# Mutating a minibinder against Twinfilin-1

The target was Twinfilin-1, represented by this sequence: MQNSCVQVQTDISVDTKQQTLQGVAFPIHKDAADALAHFKEKRINYVQLEIDVEKEMIRLCSTEPTELKDLPKRVPKDSPRYHFFLYKHSHEGDYLESTVFIYSMPGYKCSIRERMLYSSCKNNLIDMVETKLQIEIEKKVRDEDVVIHT

The starting minibinder had this sequence: SDEALEAQATNRTLRHLFRDLRNFFDQLIAIAEKYGISTSKLRELKPILLALLETGKGAEEGDRALKSLRRFVREVGNPEIIRVYENFYNYFLQ

The predicted pose of the binder on its target:
């Protein structure tokens, strides 16, 4: 019985587990899609996105060149953001470039509206980026998991 | 007018989240009633969080309300409440 596994929000006698908590899906603005395309081609190493609530879309914030040590500086103090970062590293002599998705959510400085909106939109954004833009994401992290690598 | 349509669209998106949050609390209250668990905390927190979602303000108040909700879920320890809370957390907060 498929319904009892995914929609889990109510176990109830309600076998119609149709109550799926589907997130909000926003289209990606052309400027953001173009930036992500350049990121996919590794021509830029950083893309920061935000939700434009009024226009109901994902828009581009920044493509500023970014090193690993700069990532904490890219996180706003009072607003959530989505980040795509090309992590360049060496492993056993091989040069590697890994795509990292970062979700930054400043805790108590962020309104409930923003927290819930960004959280509920996050997975739909990831899905669109992976399936429609064909960008493979090797790692997905929260901003608290961003460790400065020295 | 263009302004009215824009406001309506913004309201539709937030109304979707508002409805989901309201339904989450209504589910918790129904389960609490089923098991004879006091609903007073849930009935206190529901309007607080709904108002904060609607206004977009009160970040510290929202954080305190969410912490109070988590504490309620932990202290009650009912498996059905925990499962509904975990779905809420994954959807709204993670």
């Amino acid at each position: 019985m498929q319904n009892s596994c995914v929609q889990v929000q109510t176990d109830i006698s309600v076998d119609t587990k149709q109550q799926t908590l589907q997130g909000v899906a926003f289209p990606i603005h052309k400027d953001a899609a173009d930036a992500l395309a350049h990121f996919k081609e590794k021509r830029i190493n950083y893309v920061q996105l935000e939700i434009d609530v009024e226009k109901e879309m994902i828009r581009l914030c920044s493509t500023e060149p970014t090193e690993l040590k700069d990532l904490p500086k890219r996180v706003p103090k009072d607003s959530p953001r989505y980040h795509f970062f090309l992590y360049k590293h060496s492993h056993e002599g091989d040069y590697l470039e890994s795509t990292v998705f970062i979700y930054s959510m400043p805790g108590y400085k962020c309104s409930i509206r923003e927290r819930m909106l960004y959280s509920s939109c996050k997975n739909n954004l990831i899905d669109m980026v992976e399936t429609k833009l064909q960008i493979e994401i090797e790692k997905k992290v929260r901003d608290e998991d961003v460790v400065i690598h020295t | 007018s263009d302004e009215a349509l824009e406001a309506q669209a913004t309201n539709r998106t937030l109304r979707h989240l508002f409805r989901d949050l309201r339904n989450f609390f209504d589910q918790l209250i129904a389960i609490a009633e089923k098991y004879g668990i006091s609903t007073s905390k849930l009935r206190e927190l529901k309007p607080i969080l709904l108002a904060l979602l609607e206004t977009g303000k009160g970040a510290e108040e929202g954080d305190r309300a969410l912490k109070s909700l988590r504490r309620f879920v932990r202290e009650v320890g009912n498996p059905e409440i925990i499962r509904v809370y975990e779905n809420f957390y994954n959807y709204f907060l993670q």

All structures and effects on binding described here were inferred by computation, and none was observed in an experiment.

## Helices 3 and 4 and the target's Y108 to R113 stretch

The first step, L53→P in binder helix 3, ranked lower than the starting sequence. Leucine had rested against target R113 and made a backbone hydrogen bond to it, whereas proline only grazed that area, and the binder shifted. Lost packing and proline's tendency to distort helices may both have contributed.

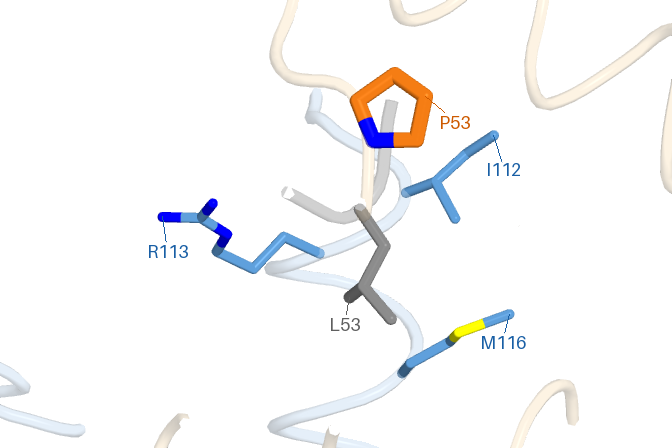
L53→P beside target I112, R113 and M116, with the old side chain in gray, the new one in orange and target residues in blue. Dashes in these pictures mark polar contacts in a single prediction; the text goes by what most predictions agree on, which may be fewer bonds.

The next step paired G62→Y in helix 4 with E80→K in helix 5, and predicted affinity fell sharply. Binder G62 had lightly touched target I112, while E80 had no lasting target contact. The variant could not be placed reliably on the target, so crowding by tyrosine was only a possible explanation.

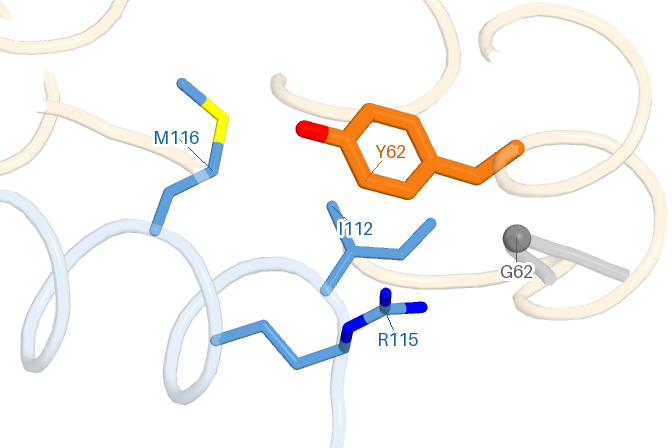
G62→Y with target I112, R115 and M116.

L53→G came out behind in the prediction. Glycine lost the packing and hydrogen bond with target R113, and as the binder moved, its T13 left target F26 and E56. Together with the proline result, this suggested that leucine's side chain helped seat the binder.

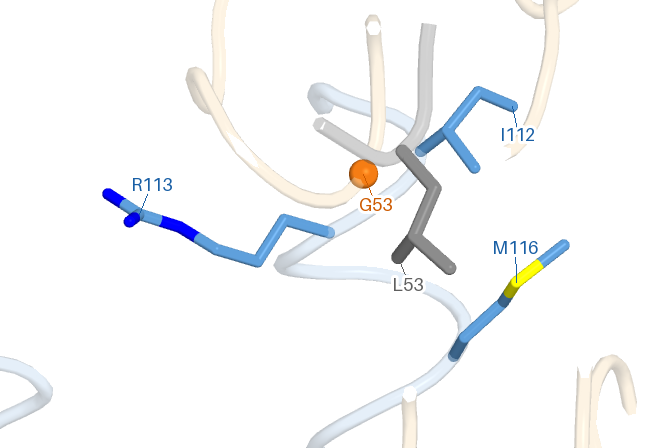
L53→G near target I112, R113 and M116.

E60→M, in helix 4, left the ranking about the same. Glutamate had leaned on target Y108, which methionine scarcely reached, so that contact appeared to matter little. The starting design remained the parent sequence, the one on which each new mutation was made.

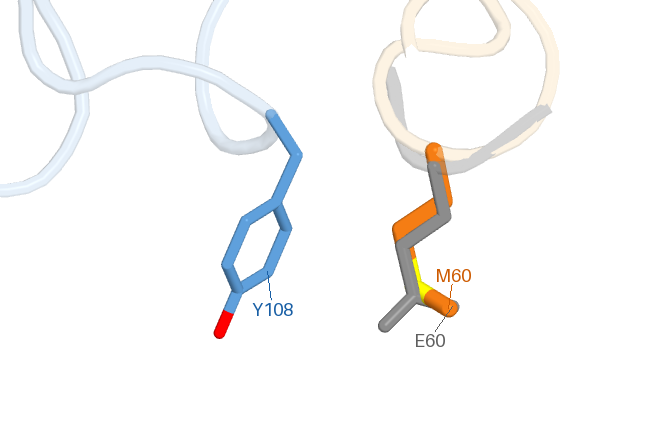
E60→M next to target Y108.

With G62→W alone, the binder was predicted to bind far worse. Tryptophan packed against target I112 and M116, but the binder was displaced: its T13 lost target F26 and E56, and its L17 lost target V24. As with tyrosine, the likely problem was a large ring where the two proteins needed to approach closely.

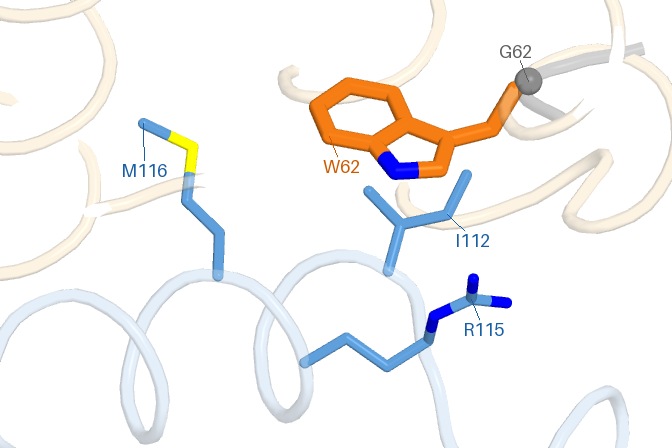
G62→W with target I112, R115 and M116, the old binder superimposed on the new pose.

## The helices around target I112, M116 and S120

Combining E60→Q with L93→I in helix 5 made no clear difference to predicted affinity, and neither was kept. Glutamine, like methionine, only brushed target Y108. Isoleucine preserved the backbone hydrogen bond to target S119, an interaction that need not depend on a particular side chain.

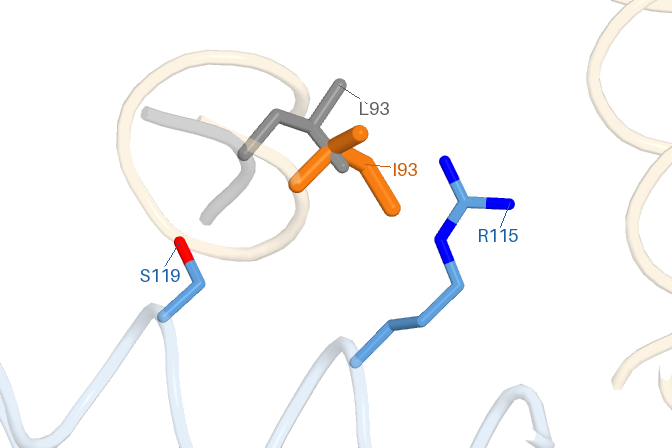
L93→I beside target R115 and S119.

L17→Y in helix 2 and L66→A in helix 4 together ranked about level with the parent sequence, which was retained. Tyrosine kept leucine's contacts with target V24 and L117, reached M116 and hydrogen-bonded to S120. Alanine gave up the packing on target I112, and the pose shifted. A gain may have offset a loss, but neither mutation was tested alone.

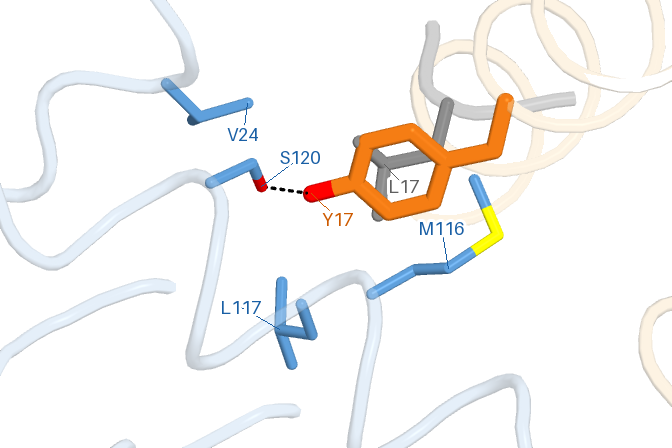
L17→Y among target V24, M116, L117 and S120.

The binder mutations L21→I and Y91→W also came out roughly even and were set aside. Isoleucine, in helix 2, still met target M116. Tryptophan, in helix 5, stayed against target L21 and G23, traded packing on S120 for Q22, and kept the backbone hydrogen bonds to S119 and S120. The larger ring offered no evident advantage in this pairing.

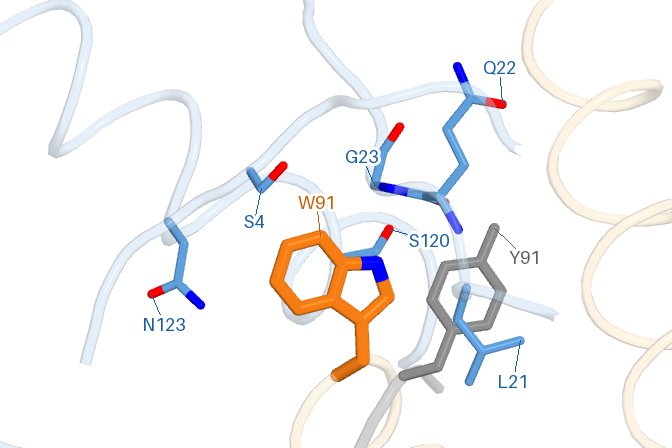
Y91→W with target L21, Q22, G23 and S120.

L52→V, in helix 3, was expected to hurt binding. Valine still touched target I112, but the pose changed, separating binder L49 from I112 and binder A59 from target K109 and C110. Being shorter and less suited to a helix than leucine, valine may have supported these neighboring contacts less well.

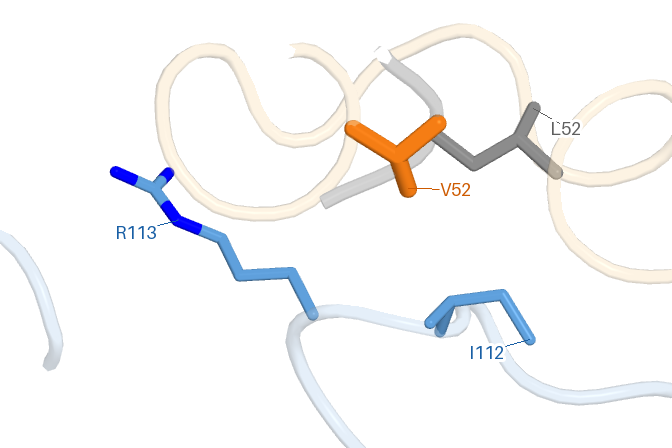
L52→V beside target I112 and R113.

Y91→V came out ahead in the prediction and was carried into a new parent sequence. Valine dropped tyrosine's packing on target G23 and S120, but kept the contact with target L21 and the backbone hydrogen bonds to S119 and S120. Binder L17 and L53 now reached target M116, and binder F88 reached target L21, although some other contacts were lost. The smaller side chain may have let the surrounding hydrophobic residues settle more favorably.

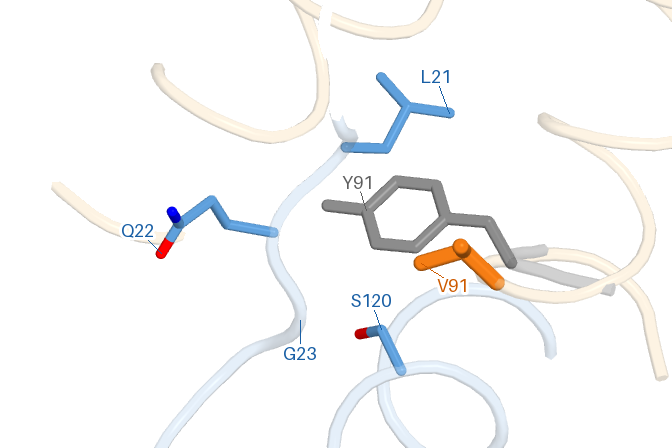
Y91→V with target L21, Q22, G23 and S120.

## The binder's flank beside target R113

Predicted affinity rose with A9→L and E54→V, and both joined Y91→V in the parent sequence. In the binder's loop, A9 had made no stable target contact, and leucine only grazed target R113. Valine in helix 3 kept the backbone hydrogen bond to R113. Elsewhere, binder R12 gained a salt bridge with target E56, and binder Q94 a hydrogen bond to target K122. The local contacts did not explain the gain, and neither mutation could be credited separately.

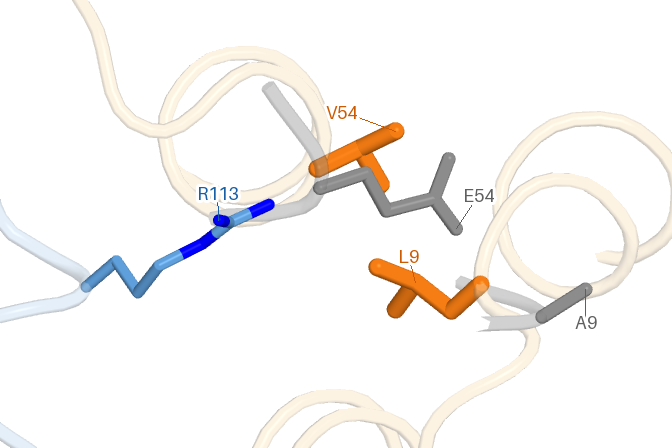
E54→V and A9→L around target R113.

## The target's R113 to S120 face and its surroundings

D63→F in helix 4, together with L93→R, ranked lower than this parent sequence. Phenylalanine kept aspartate's contact with target Y108 and added G107. Arginine lost the backbone hydrogen bonds that L93 had made to target R115 and S119, and lay near target R142. The binder shifted, and its F88 and F92 left target L21. Repulsion between the arginines was a plausible cause, though D63→F could have contributed.

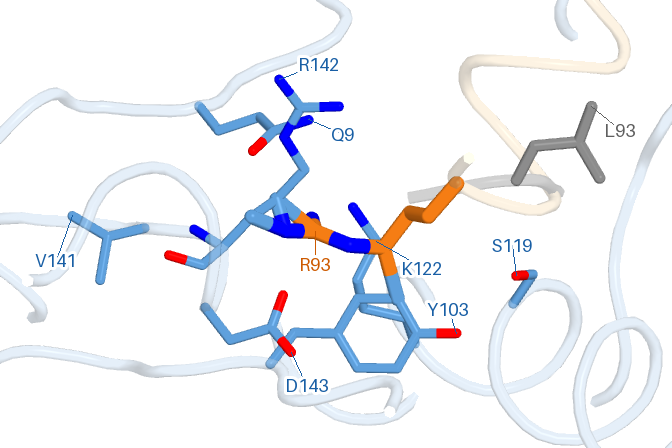
L93→R near target Y103, S119, K122 and R142.

A step with L17→K and T55→K produced a variant predicted to bind worse. Binder L17 had covered target M116 and L117, whereas lysine lay against V24 and M116. Position 55, in helix 3, only skimmed target R113 before and after. Placing a charge on a hydrophobic patch made position 17 the likelier source of the loss, although the pairing left this uncertain.

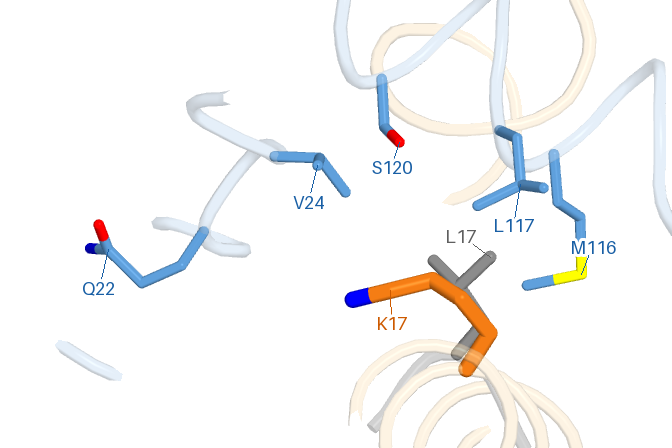
L17→K among target V24, M116, L117 and S120.

T55→S with L93→F left predicted affinity essentially unchanged, so the parent sequence stood. Serine remained at the fringe of target R113. Phenylalanine added packing on target I112, R115 and M116 and kept the backbone hydrogen bond to S119, though not the one to R115. Meanwhile, binder L66 lost target R115 and binder F88 lost target M116, so the ring may simply have replaced its neighbors' contacts.

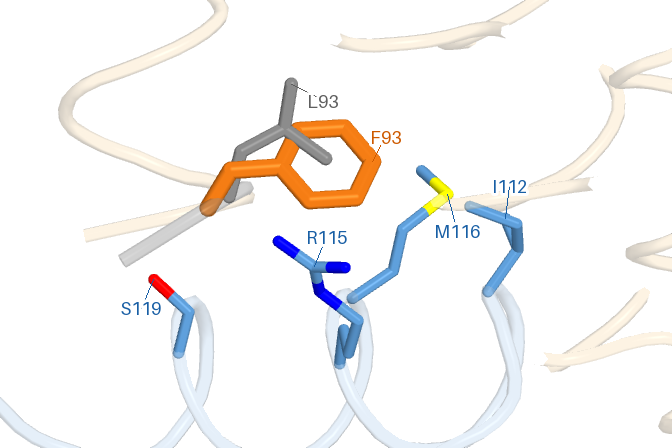
L93→F with target I112, R115, M116 and S119.

L17→F ranked alongside the parent sequence and was not adopted. The ring kept target M116 and L117 and added V24, while binder T13 lost V24 and binder F88 lost M116. Read with the tyrosine and lysine variants, this suggested that position 17 accepted extra bulk more readily than charge.

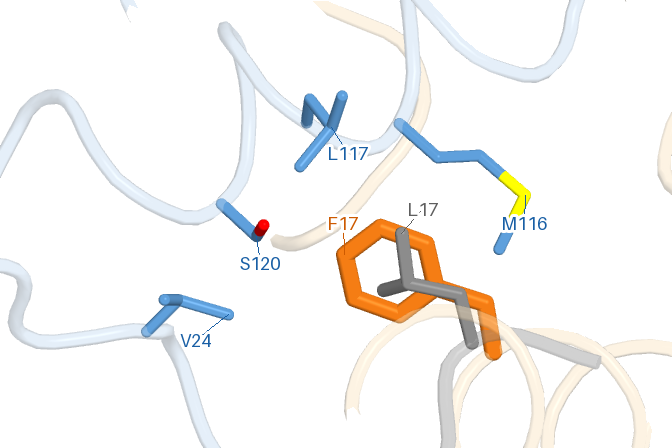
L17→F among target V24, M116, L117 and S120.

L53→K came out far behind in the prediction. Lysine retained leucine's packing and backbone hydrogen bond with target R113 and even reached M116. However, binder R12 lost its salt bridge with target E56, and binder V91 and L93 lost their backbone hydrogen bonds to target S119. A positive charge against R113 was probably unfavorable, however well the side chain fitted.

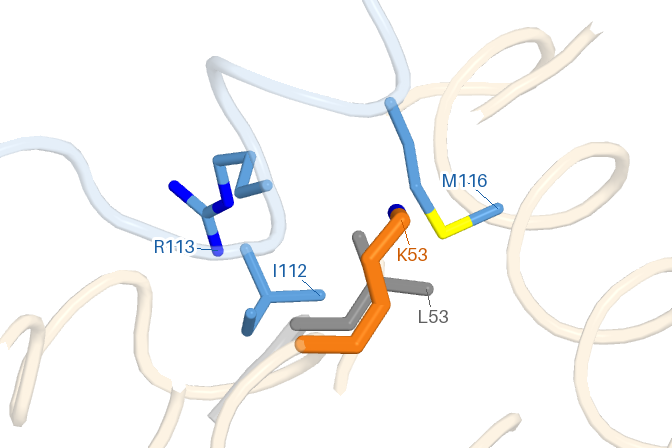
L53→K beside target I112, R113 and M116.

## The interface as a whole

The best design carried A9→L, E54→V and Y91→V, and ranked far higher than the start, with a confidently predicted interface. Its sequence was: SDEALEAQLTNRTLRHLFRDLRNFFDQLIAIAEKYGISTSKLRELKPILLALLVTGKGAEEGDRALKSLRRFVREVGNPEIIRVYENFYNVFLQ

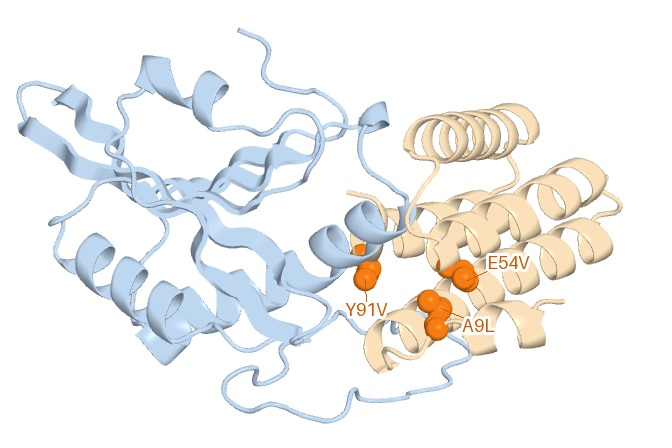
The final complex, with the target in pale blue, the binder in pale orange and the side chains that differ from the start as orange spheres.

The predictions favored a hydrophobic binder surface over the target's I112 to L117 stretch and its L21, supplied by binder L14, L17, L21, L53, L66, F88, V91 and F92. Leucine was the preferred residue among those tried at positions 52 and 53. Position 17 accepted leucine or an aromatic ring, and compact valine outranked tyrosine at 91. Polar contacts bordered this surface: binder R12 and T13 engaged target E56, and the binder's C-terminal end made backbone hydrogen bonds around target S119 and S120. Leucine at 9 and valine at 54 were favored as a pair, while position 60 tolerated substitution and 93 accepted other hydrophobic residues.

The predictions argued against replacing G62 with a large ring, shortening L52 or L53, or putting lysine at 53. Positive charges at 17 and 93 also looked unfavorable, although that evidence came from paired mutations. Extra contacts at a mutated residue were not enough to raise predicted affinity, since they often came at the expense of contacts elsewhere.